Designing a minibinder against a TipAS antibiotic-recognition domain

The starting design was a 63-residue minibinder with three helices, set against the largely helical surface of a TipAS antibiotic-recognition domain-containing protein from Clostridia. All structures and binding outcomes here were estimated by computation, and none was measured.

Target sequence: MLGSSTKNSVITRSAASFLLNRRPKNGCISRSWVNKMKNYETEARSRWGNTDAYREHEQKTKNYTKEKWAEANDGMMAIFAEFAVCKNSGASTNSAEAQALVAKLQAHITANYYTCTDEILAGLGQMYVADERFKKNIDKYGEGTAEFAADAIAAYTK

Starting design: MSPFTILALLWGYVAKGFSLDEAYEIVYAHMVKHGMSEKELKTAKSLKKFMRKFYERKRKKNQ

Computed backbone of the complex, before any changes:
Amino acid sequence: MLGSSTKNSVITRSAASFLLNRRPKNGCISRSWVNKMKNYETEARSRWGNTDAYREHEQKTKNYTKEKWAEANDGMMAIFAEFAVCKNSGASTNSAEAQALVAKLQAHITANYYTCTDEILAGLGQMYVADERFKKNIDKYGEGTAEFAADAIAAYTK
Amino acid sequence: MSPFTILALLWGYVAKGFSLDEAYEIVYAHMVKHGMSEKELKTAKSLKKFMRKFYERKRKKNQ
């Protein structure tokens, strides 16, 4: 049964505890929220802190401010804008110009987040056209830009 | 943190051998550490659902 064997398993004690923990009032932000933040970080480091992936990501981003996260994202969006220009110039997805933009995207992700292998990049390209929130945002730079970038990525990562 | 960044982080961990559930927990912890908003955290949950559906479709196609 896809919906579940019972629609709601009995978890009432957890719900009651959850409600008690969520009663901050008076605009004072709950100290339990701050403790939850510490618990998530401590638990993640305890569980995965010895993996290479976790260490690489942490090393690259540990001192990121909100402004740095935004700057990294803006750099990625600027590359999609270049894909739109490339498409409008009449270049094919496997042209030197389009392939250089794919390499630029890969290097951008590697520099800012983690080592972006060809396999990782290929998966991103497939997902950019599979969900409207990505496709619509990329296509703001020009109709069909997301599909063009996805096809260029697919050619690059063969 | 934008949806593009969240997608990249989640997929990066999955591609490196983590389960989607593990990738979500790691990315969630990083987002909390960096002070991301509740809206951004909900976006991560929404993207987890998208990626699970996307990979289930792809896995069946390859079998």
């Amino acid at each position: 049964m896809l919906g579940s064997s019972t629609k709601n398993s009995v978890i009432t004690r957890s719900a009651a505890s959850f409600l008690l923990n969520r009663r901050p009032k008076n605009g004072c932000i709950s100290r339990s929220w701050v403790n939850k933040m510490k618990n998530y970080e401590t638990e993640a480091r305890s569980r995965w802190g010895n993996t290479d992936a976790y260490r690489e990501h942490e090393q690259k981003t540990k001192n990121y401010t909100k402004e740095k996260w935004a700057e990294a994202n803006d750099g990625m969006m600027a590359i999609f804008a270049e894909f739109a220009v490339c498409k409008n110039s009449g270049a094919s997805t496997n042209s030197a110009e389009a392939q250089a933009l794919v390499a630029k995207l890969q290097a951008h992700i590697t520099a800012n987040y983690y080592t972006c292998t060809d396999e990782i990049l290929a998966g991103l390209g497939q997902m950019y056209v599979a969900d409207e929130r990505f496709k619509k945002n990329i296509d703001k730079y020009g109709e069909g830009t997301a599909e063009f970038a996805a096809d260029a990525i697919a050619a690059y990562t063969k | 943190m934008s949806p593009f960044t969240i997608l990249a982080l989640l997929w990066g961990y999955v591609a490196k051998g983590f389960s989607l559930d593990e990738a979500y927990e790691i990315v969630y912890a990083h987002m909390v550490k960096h002070g991301m908003s509740e809206k951004e955290l909900k976006t991560a949950k929404s993207l987890k659902k998208f990626m699970r559906k996307f990979y289930e479709r792809k896995r069946k196609k390859n079998q």

The binder's first helix laid Phe4, Leu7 and Trp11 against a hydrophobic surface that included the target's Met76, Phe80, Leu124, Met127 and Phe134. Its second helix ran past the target's Tyr40, Trp48 and Tyr54, and its third covered the target between Gln126 and Phe134. Each round tested one substitution in the template, meaning the best design up to that point.

Round 1. Val32 to Leu, in the binder's second helix, made no appreciable difference to the calculation. Both side chains rested against the target's Tyr40, so the extra carbon found no new partner. The starting design remained the template.

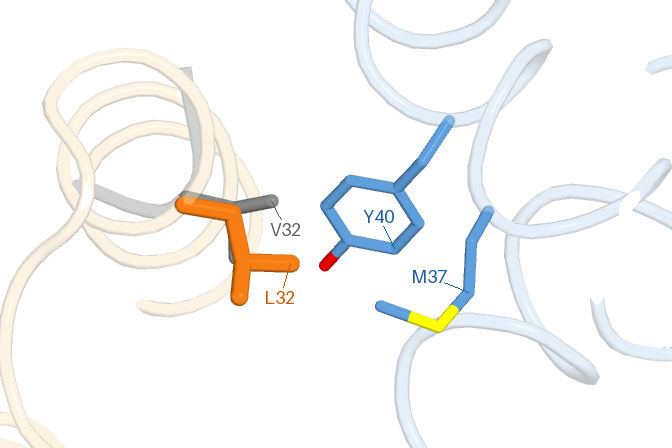
Val32 to Leu beside the target's Met37 and Tyr40, with the old side chain in gray, the new one in orange and target residues in blue. Dashes in these pictures mark polar contacts in a single prediction; only those that persist from model to model count as bonds in the text.

Round 2. Lys16 to Arg, in the first helix, was favored by the calculation. Lysine had touched the target's Ala53 and formed a salt bridge with Glu56. Arginine kept both and also reached the target's Tyr114 and Ile120, probably because its longer side chain and flat guanidinium group could cover more surface while still pairing with the acid. Although the binder's His30 lost its hydrogen bond to the target's His57, this design became the template.

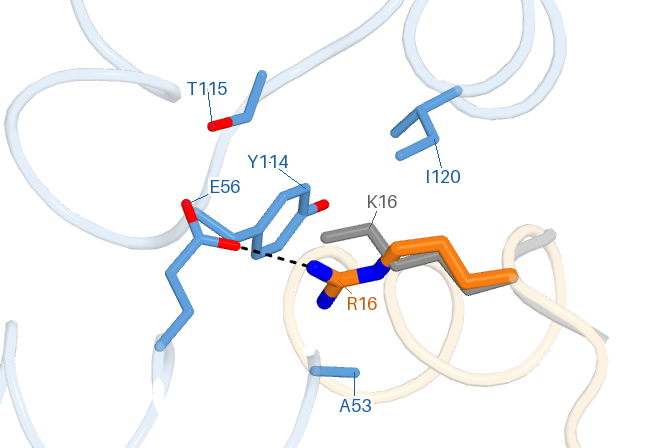
Lys16 to Arg among the target's Ala53, Glu56, Tyr114, Thr115 and Ile120.

Round 3. Shortening Glu40 to Asp, in the third helix, left the prediction about level. Neither acid made lasting contact with the target. Elsewhere, the binder's Leu9 slipped off the target's Tyr114, and its Lys33 lost a salt bridge to the target's Glu58, at no evident cost. Glu40 stayed.

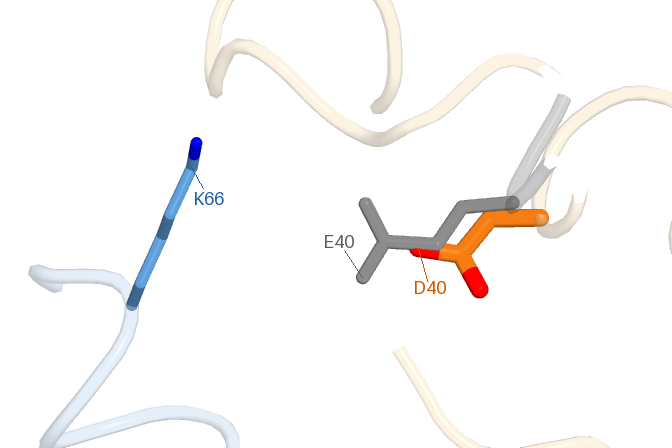
Glu40 to Asp, shown with the target's Lys66.

Round 4. Phe54 to Tyr, also in the third helix, was neither favored nor disfavored. The ring still lay on the target's Met127 and Ala130, while its contact with Gln126 became a hydrogen bond. The binder's Thr5 also gained one, to the target's Asn73. Such bonds may merely replace bonds to water, and Phe54 was kept.

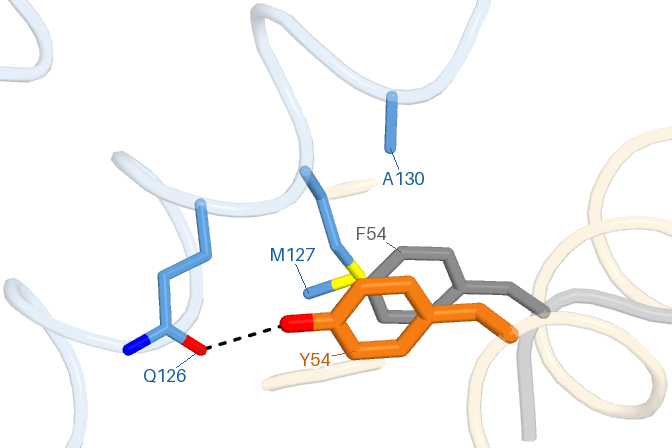
Phe54 to Tyr next to the target's Gln126, Met127 and Ala130.

Round 5. The calculation was indifferent to Ala8 to Ser in the first helix. This position bonded to the target's Tyr114 through its backbone, which serine did equally well, and the added hydroxyl gained no partner. The template was unchanged.

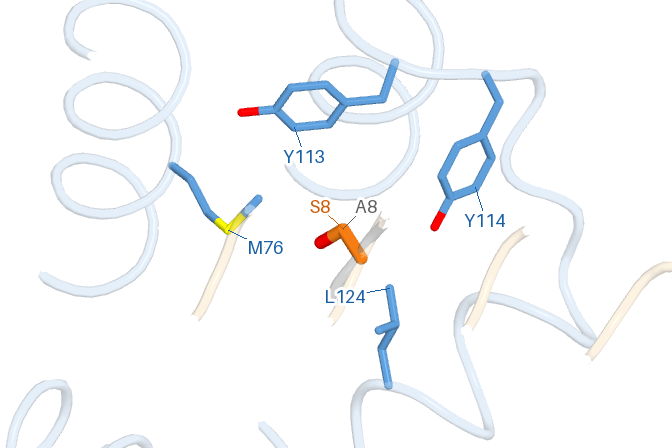
Ala8 to Ser amid the target's Met76, Tyr113, Tyr114 and Leu124.

Round 6. Phe50 to Trp, in the third helix, came out about even. Phenylalanine had touched the target's Met127, Ala130, Asp131 and Phe134. The larger indole added a hydrogen bond to Asp131 but gave up Phe134, a trade that may have canceled out. Phe50 remained.

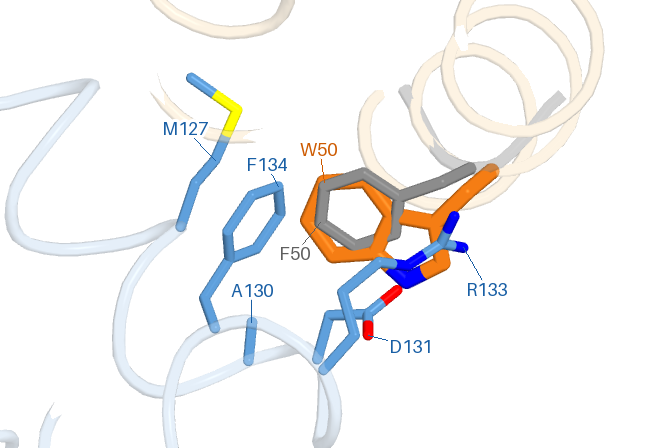
Phe50 to Trp with the target's Met127, Ala130, Asp131, Arg133 and Phe134.

Round 7. Thr5 to Leu, early in the first helix, was disfavored by the calculation. Leucine still met the target's Trp69 and Tyr113, but had no hydroxyl to preserve threonine's hydrogen bond to Tyr113. The binder's Leu9 also lost touch with both aromatics, although its Ala8 gained contact with the target's Tyr114. The missing bond, the extra bulk or both could have been responsible, and Thr5 was retained.

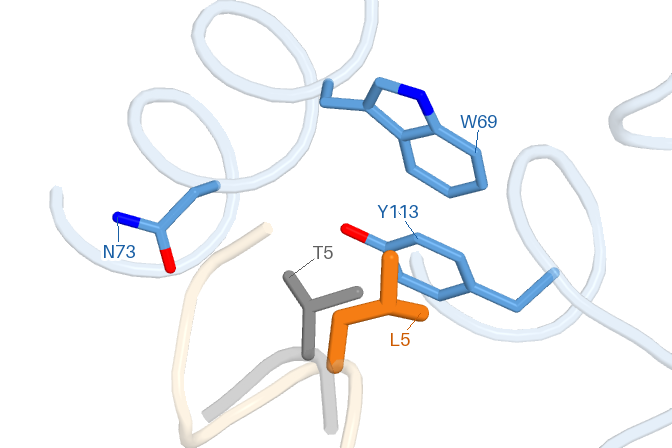
Thr5 to Leu near the target's Trp69, Asn73 and Tyr113.

Round 8. The calculation disfavored Met1 to Arg, at the binder's amino terminus. Either residue lay against the target's Trp69, but with arginine the binder's Met36 left that ring and its Leu9 left the target's Tyr114. A charged group may have disturbed the nonpolar cluster around Trp69. Methionine stayed.

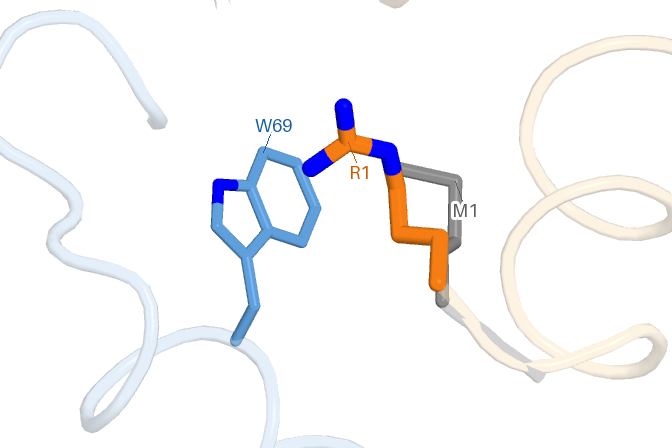
Met1 to Arg beside the target's Trp69.

Round 9. Tyr55 to Met, in the third helix, was favored. Neither side chain touched the target consistently, so the contacts did not explain the gain, though an effect on the binder's own fold was possible. Met55 joined Arg16 in the template.

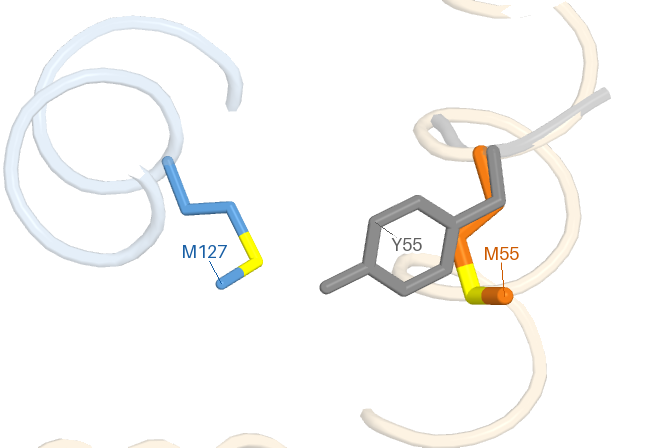
Tyr55 to Met, shown with the target's Met127.

Round 10. With Tyr28 to Gln, in the second helix, the prediction hardly moved. Glutamine leaned on the target's Tyr40 as tyrosine had, suggesting that this contact did not require an aromatic ring. Tyr28 was left in place.

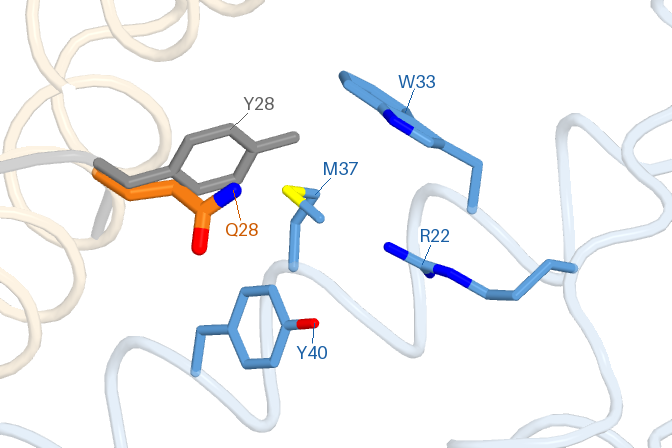
Tyr28 to Gln with the target's Arg22, Trp33, Met37 and Tyr40.

Round 11. Arg16 to His, in the first helix, was disfavored. Shorter and mostly uncharged, histidine kept only the target's Ala53, losing Tyr114, Ile120 and the salt bridge to Glu56. Together with the earlier comparison to lysine, this suggested that the site rewarded both positive charge and reach. Arg16 was kept.

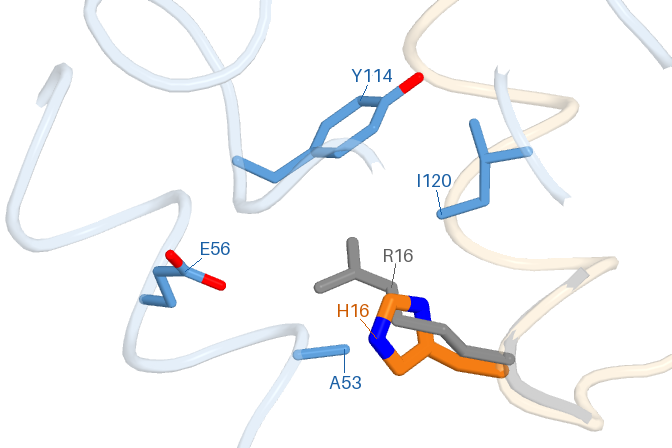
Arg16 to His among the target's Ala53, Glu56, Tyr114 and Ile120.

Round 12. Ser2 to Gly, just before the first helix, had a neutral result. Serine had hydrogen-bonded to the target's Asn73, whereas glycine only grazed it. That bond apparently contributed little, and the template did not change.

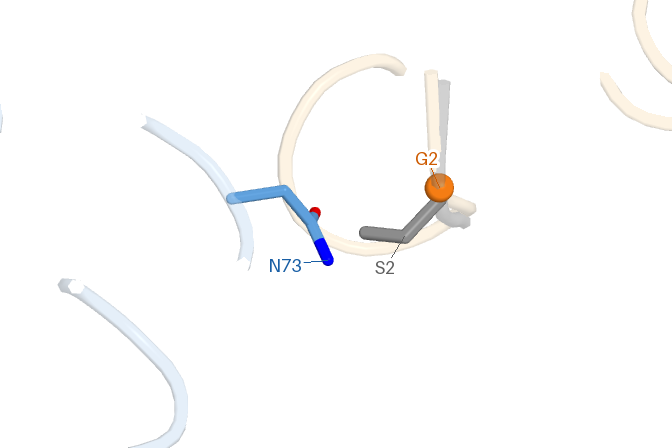
Ser2 to Gly next to the target's Asn73.

Round 13. His30 to Leu, in the second helix, drew no preference from the calculation. Histidine had contacted the target's Tyr54, His57 and Glu58, while leucine kept His57 and exchanged the others for Trp69. The position seemed to accept either arrangement, and His30 stayed.

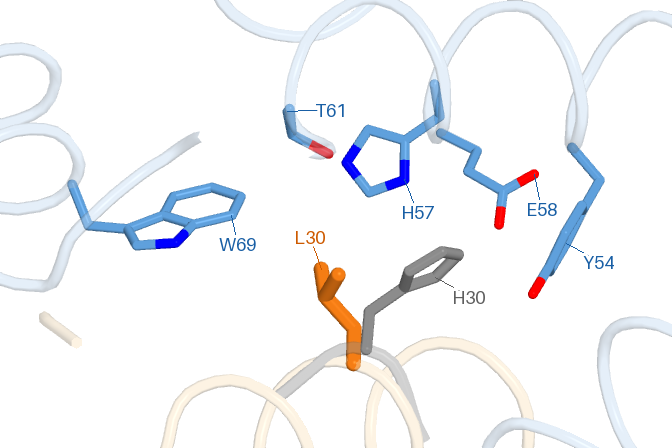
His30 to Leu with the target's Tyr54, His57, Glu58, Thr61 and Trp69.

Round 14. Val32 to Ile, in the second helix, left matters much as they were. In this template valine only brushed the target's Met37, whereas isoleucine settled against both Met37 and Tyr40. As with leucine, a larger hydrophobic side chain brought no predicted benefit, so Val32 remained.

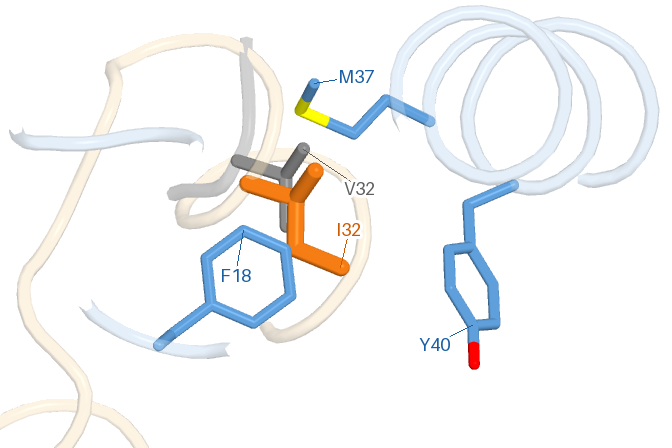
Val32 to Ile near the target's Phe18, Met37 and Tyr40.

Round 15. Glu25 to Asn, in the second helix, was neither favored nor disfavored. The neutral amide gave up a salt bridge to the target's Arg47 but stayed against Trp48. Ion pairs exposed to water often add little, which may have been the case here. Glu25 was retained.

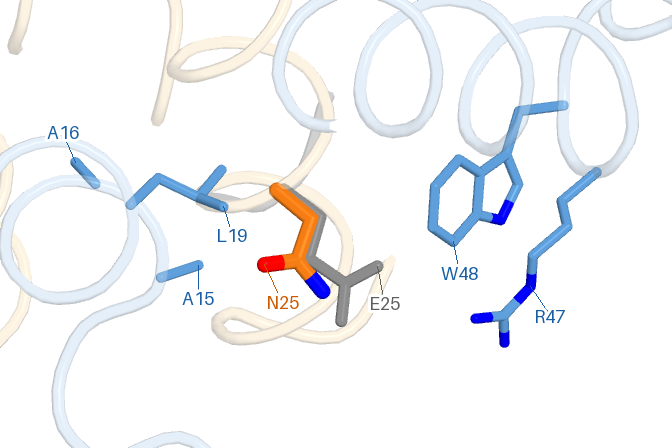
Glu25 to Asn with the target's Ala15, Ala16, Leu19, Arg47 and Trp48.

Round 16. Glu25 to Lys, a charge reversal, also finished level with the template. Lysine placed a positive charge near the target's Arg47 while keeping contact with Trp48. Acidic, neutral and basic residues had now fared alike, implying that charge mattered little here, and the template kept glutamate.

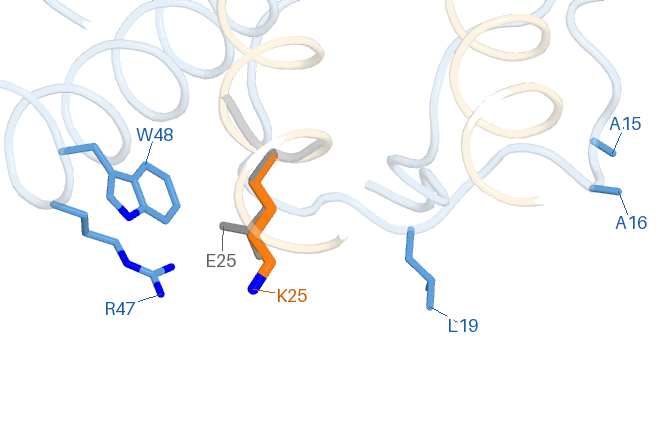
Glu25 to Lys with the target's Ala15, Ala16, Leu19, Arg47 and Trp48.

Round 17. Gly12 to Pro, midway along the first helix, was strongly disfavored by the calculation. Glycine had scarcely met the target's Tyr114 and Ile120. Proline pressed against both, while the binder's Leu9 lost Tyr114 and its Arg16 lost Ile120. Proline lacks the amide hydrogen that a helix needs, so it probably distorted this central helix, crowded the target, or both. Gly12 stayed.

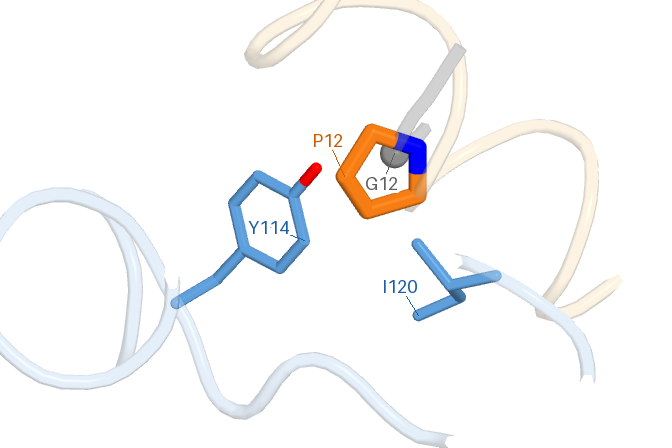
Gly12 to Pro beside the target's Tyr114 and Ile120.

Round 18. For Tyr13 to Phe, in the first helix, the calculation showed no real change. Removing the hydroxyl removed a hydrogen bond to the target's His57, but the ring still lay against Ala53, Tyr54 and His57. The bond appeared dispensable, and Tyr13 was kept.

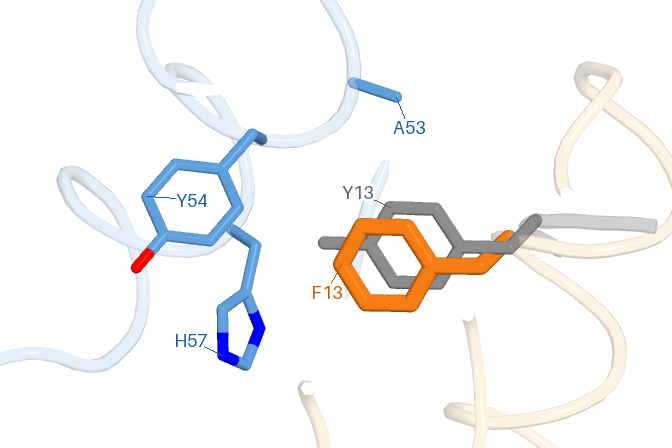
Tyr13 to Phe against the target's Ala53, Tyr54 and His57.

The best design overall was the template from round 9, carrying Lys16 to Arg and Tyr55 to Met. The calculation strongly favored it over the start, and its interface was predicted with confidence.

Final design: MSPFTILALLWGYVARGFSLDEAYEIVYAHMVKHGMSEKELKTAKSLKKFMRKFMERKRKKNQ

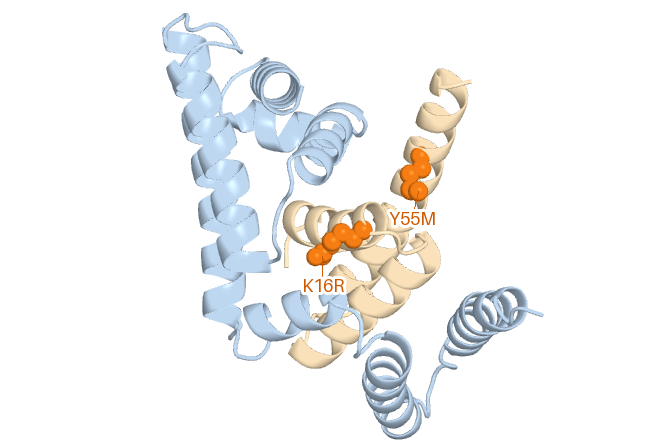
The whole final complex, with the target in pale blue, the binder in pale orange and the side chains that differ from the start as orange spheres.

What the predictions favored against this target was an intact first helix carrying much of the interface. The binder's Phe4, Leu7, Leu9 and Trp11 supplied broad hydrophobic contact, although none was varied. Position 16 did best with arginine, which paired with the target's Glu56 and reached Tyr114 and Ile120. Beside the target's Trp69 and Tyr113, the preference was for a small hydroxyl-bearing threonine at binder position 5 and a nonpolar methionine at position 1. Methionine was also favored at 55, for reasons that remained unclear.

Either aromatic tried served at binder positions 13, 50 and 54, and positions 2, 8, 25, 28, 30, 32 and 40 tolerated the alternatives tested. Extra hydrogen bonds or bulk at the edges earned no predicted gain. The choices to avoid were leucine at 5, arginine at 1, histidine at 16 and, above all, proline in place of the glycine at 12.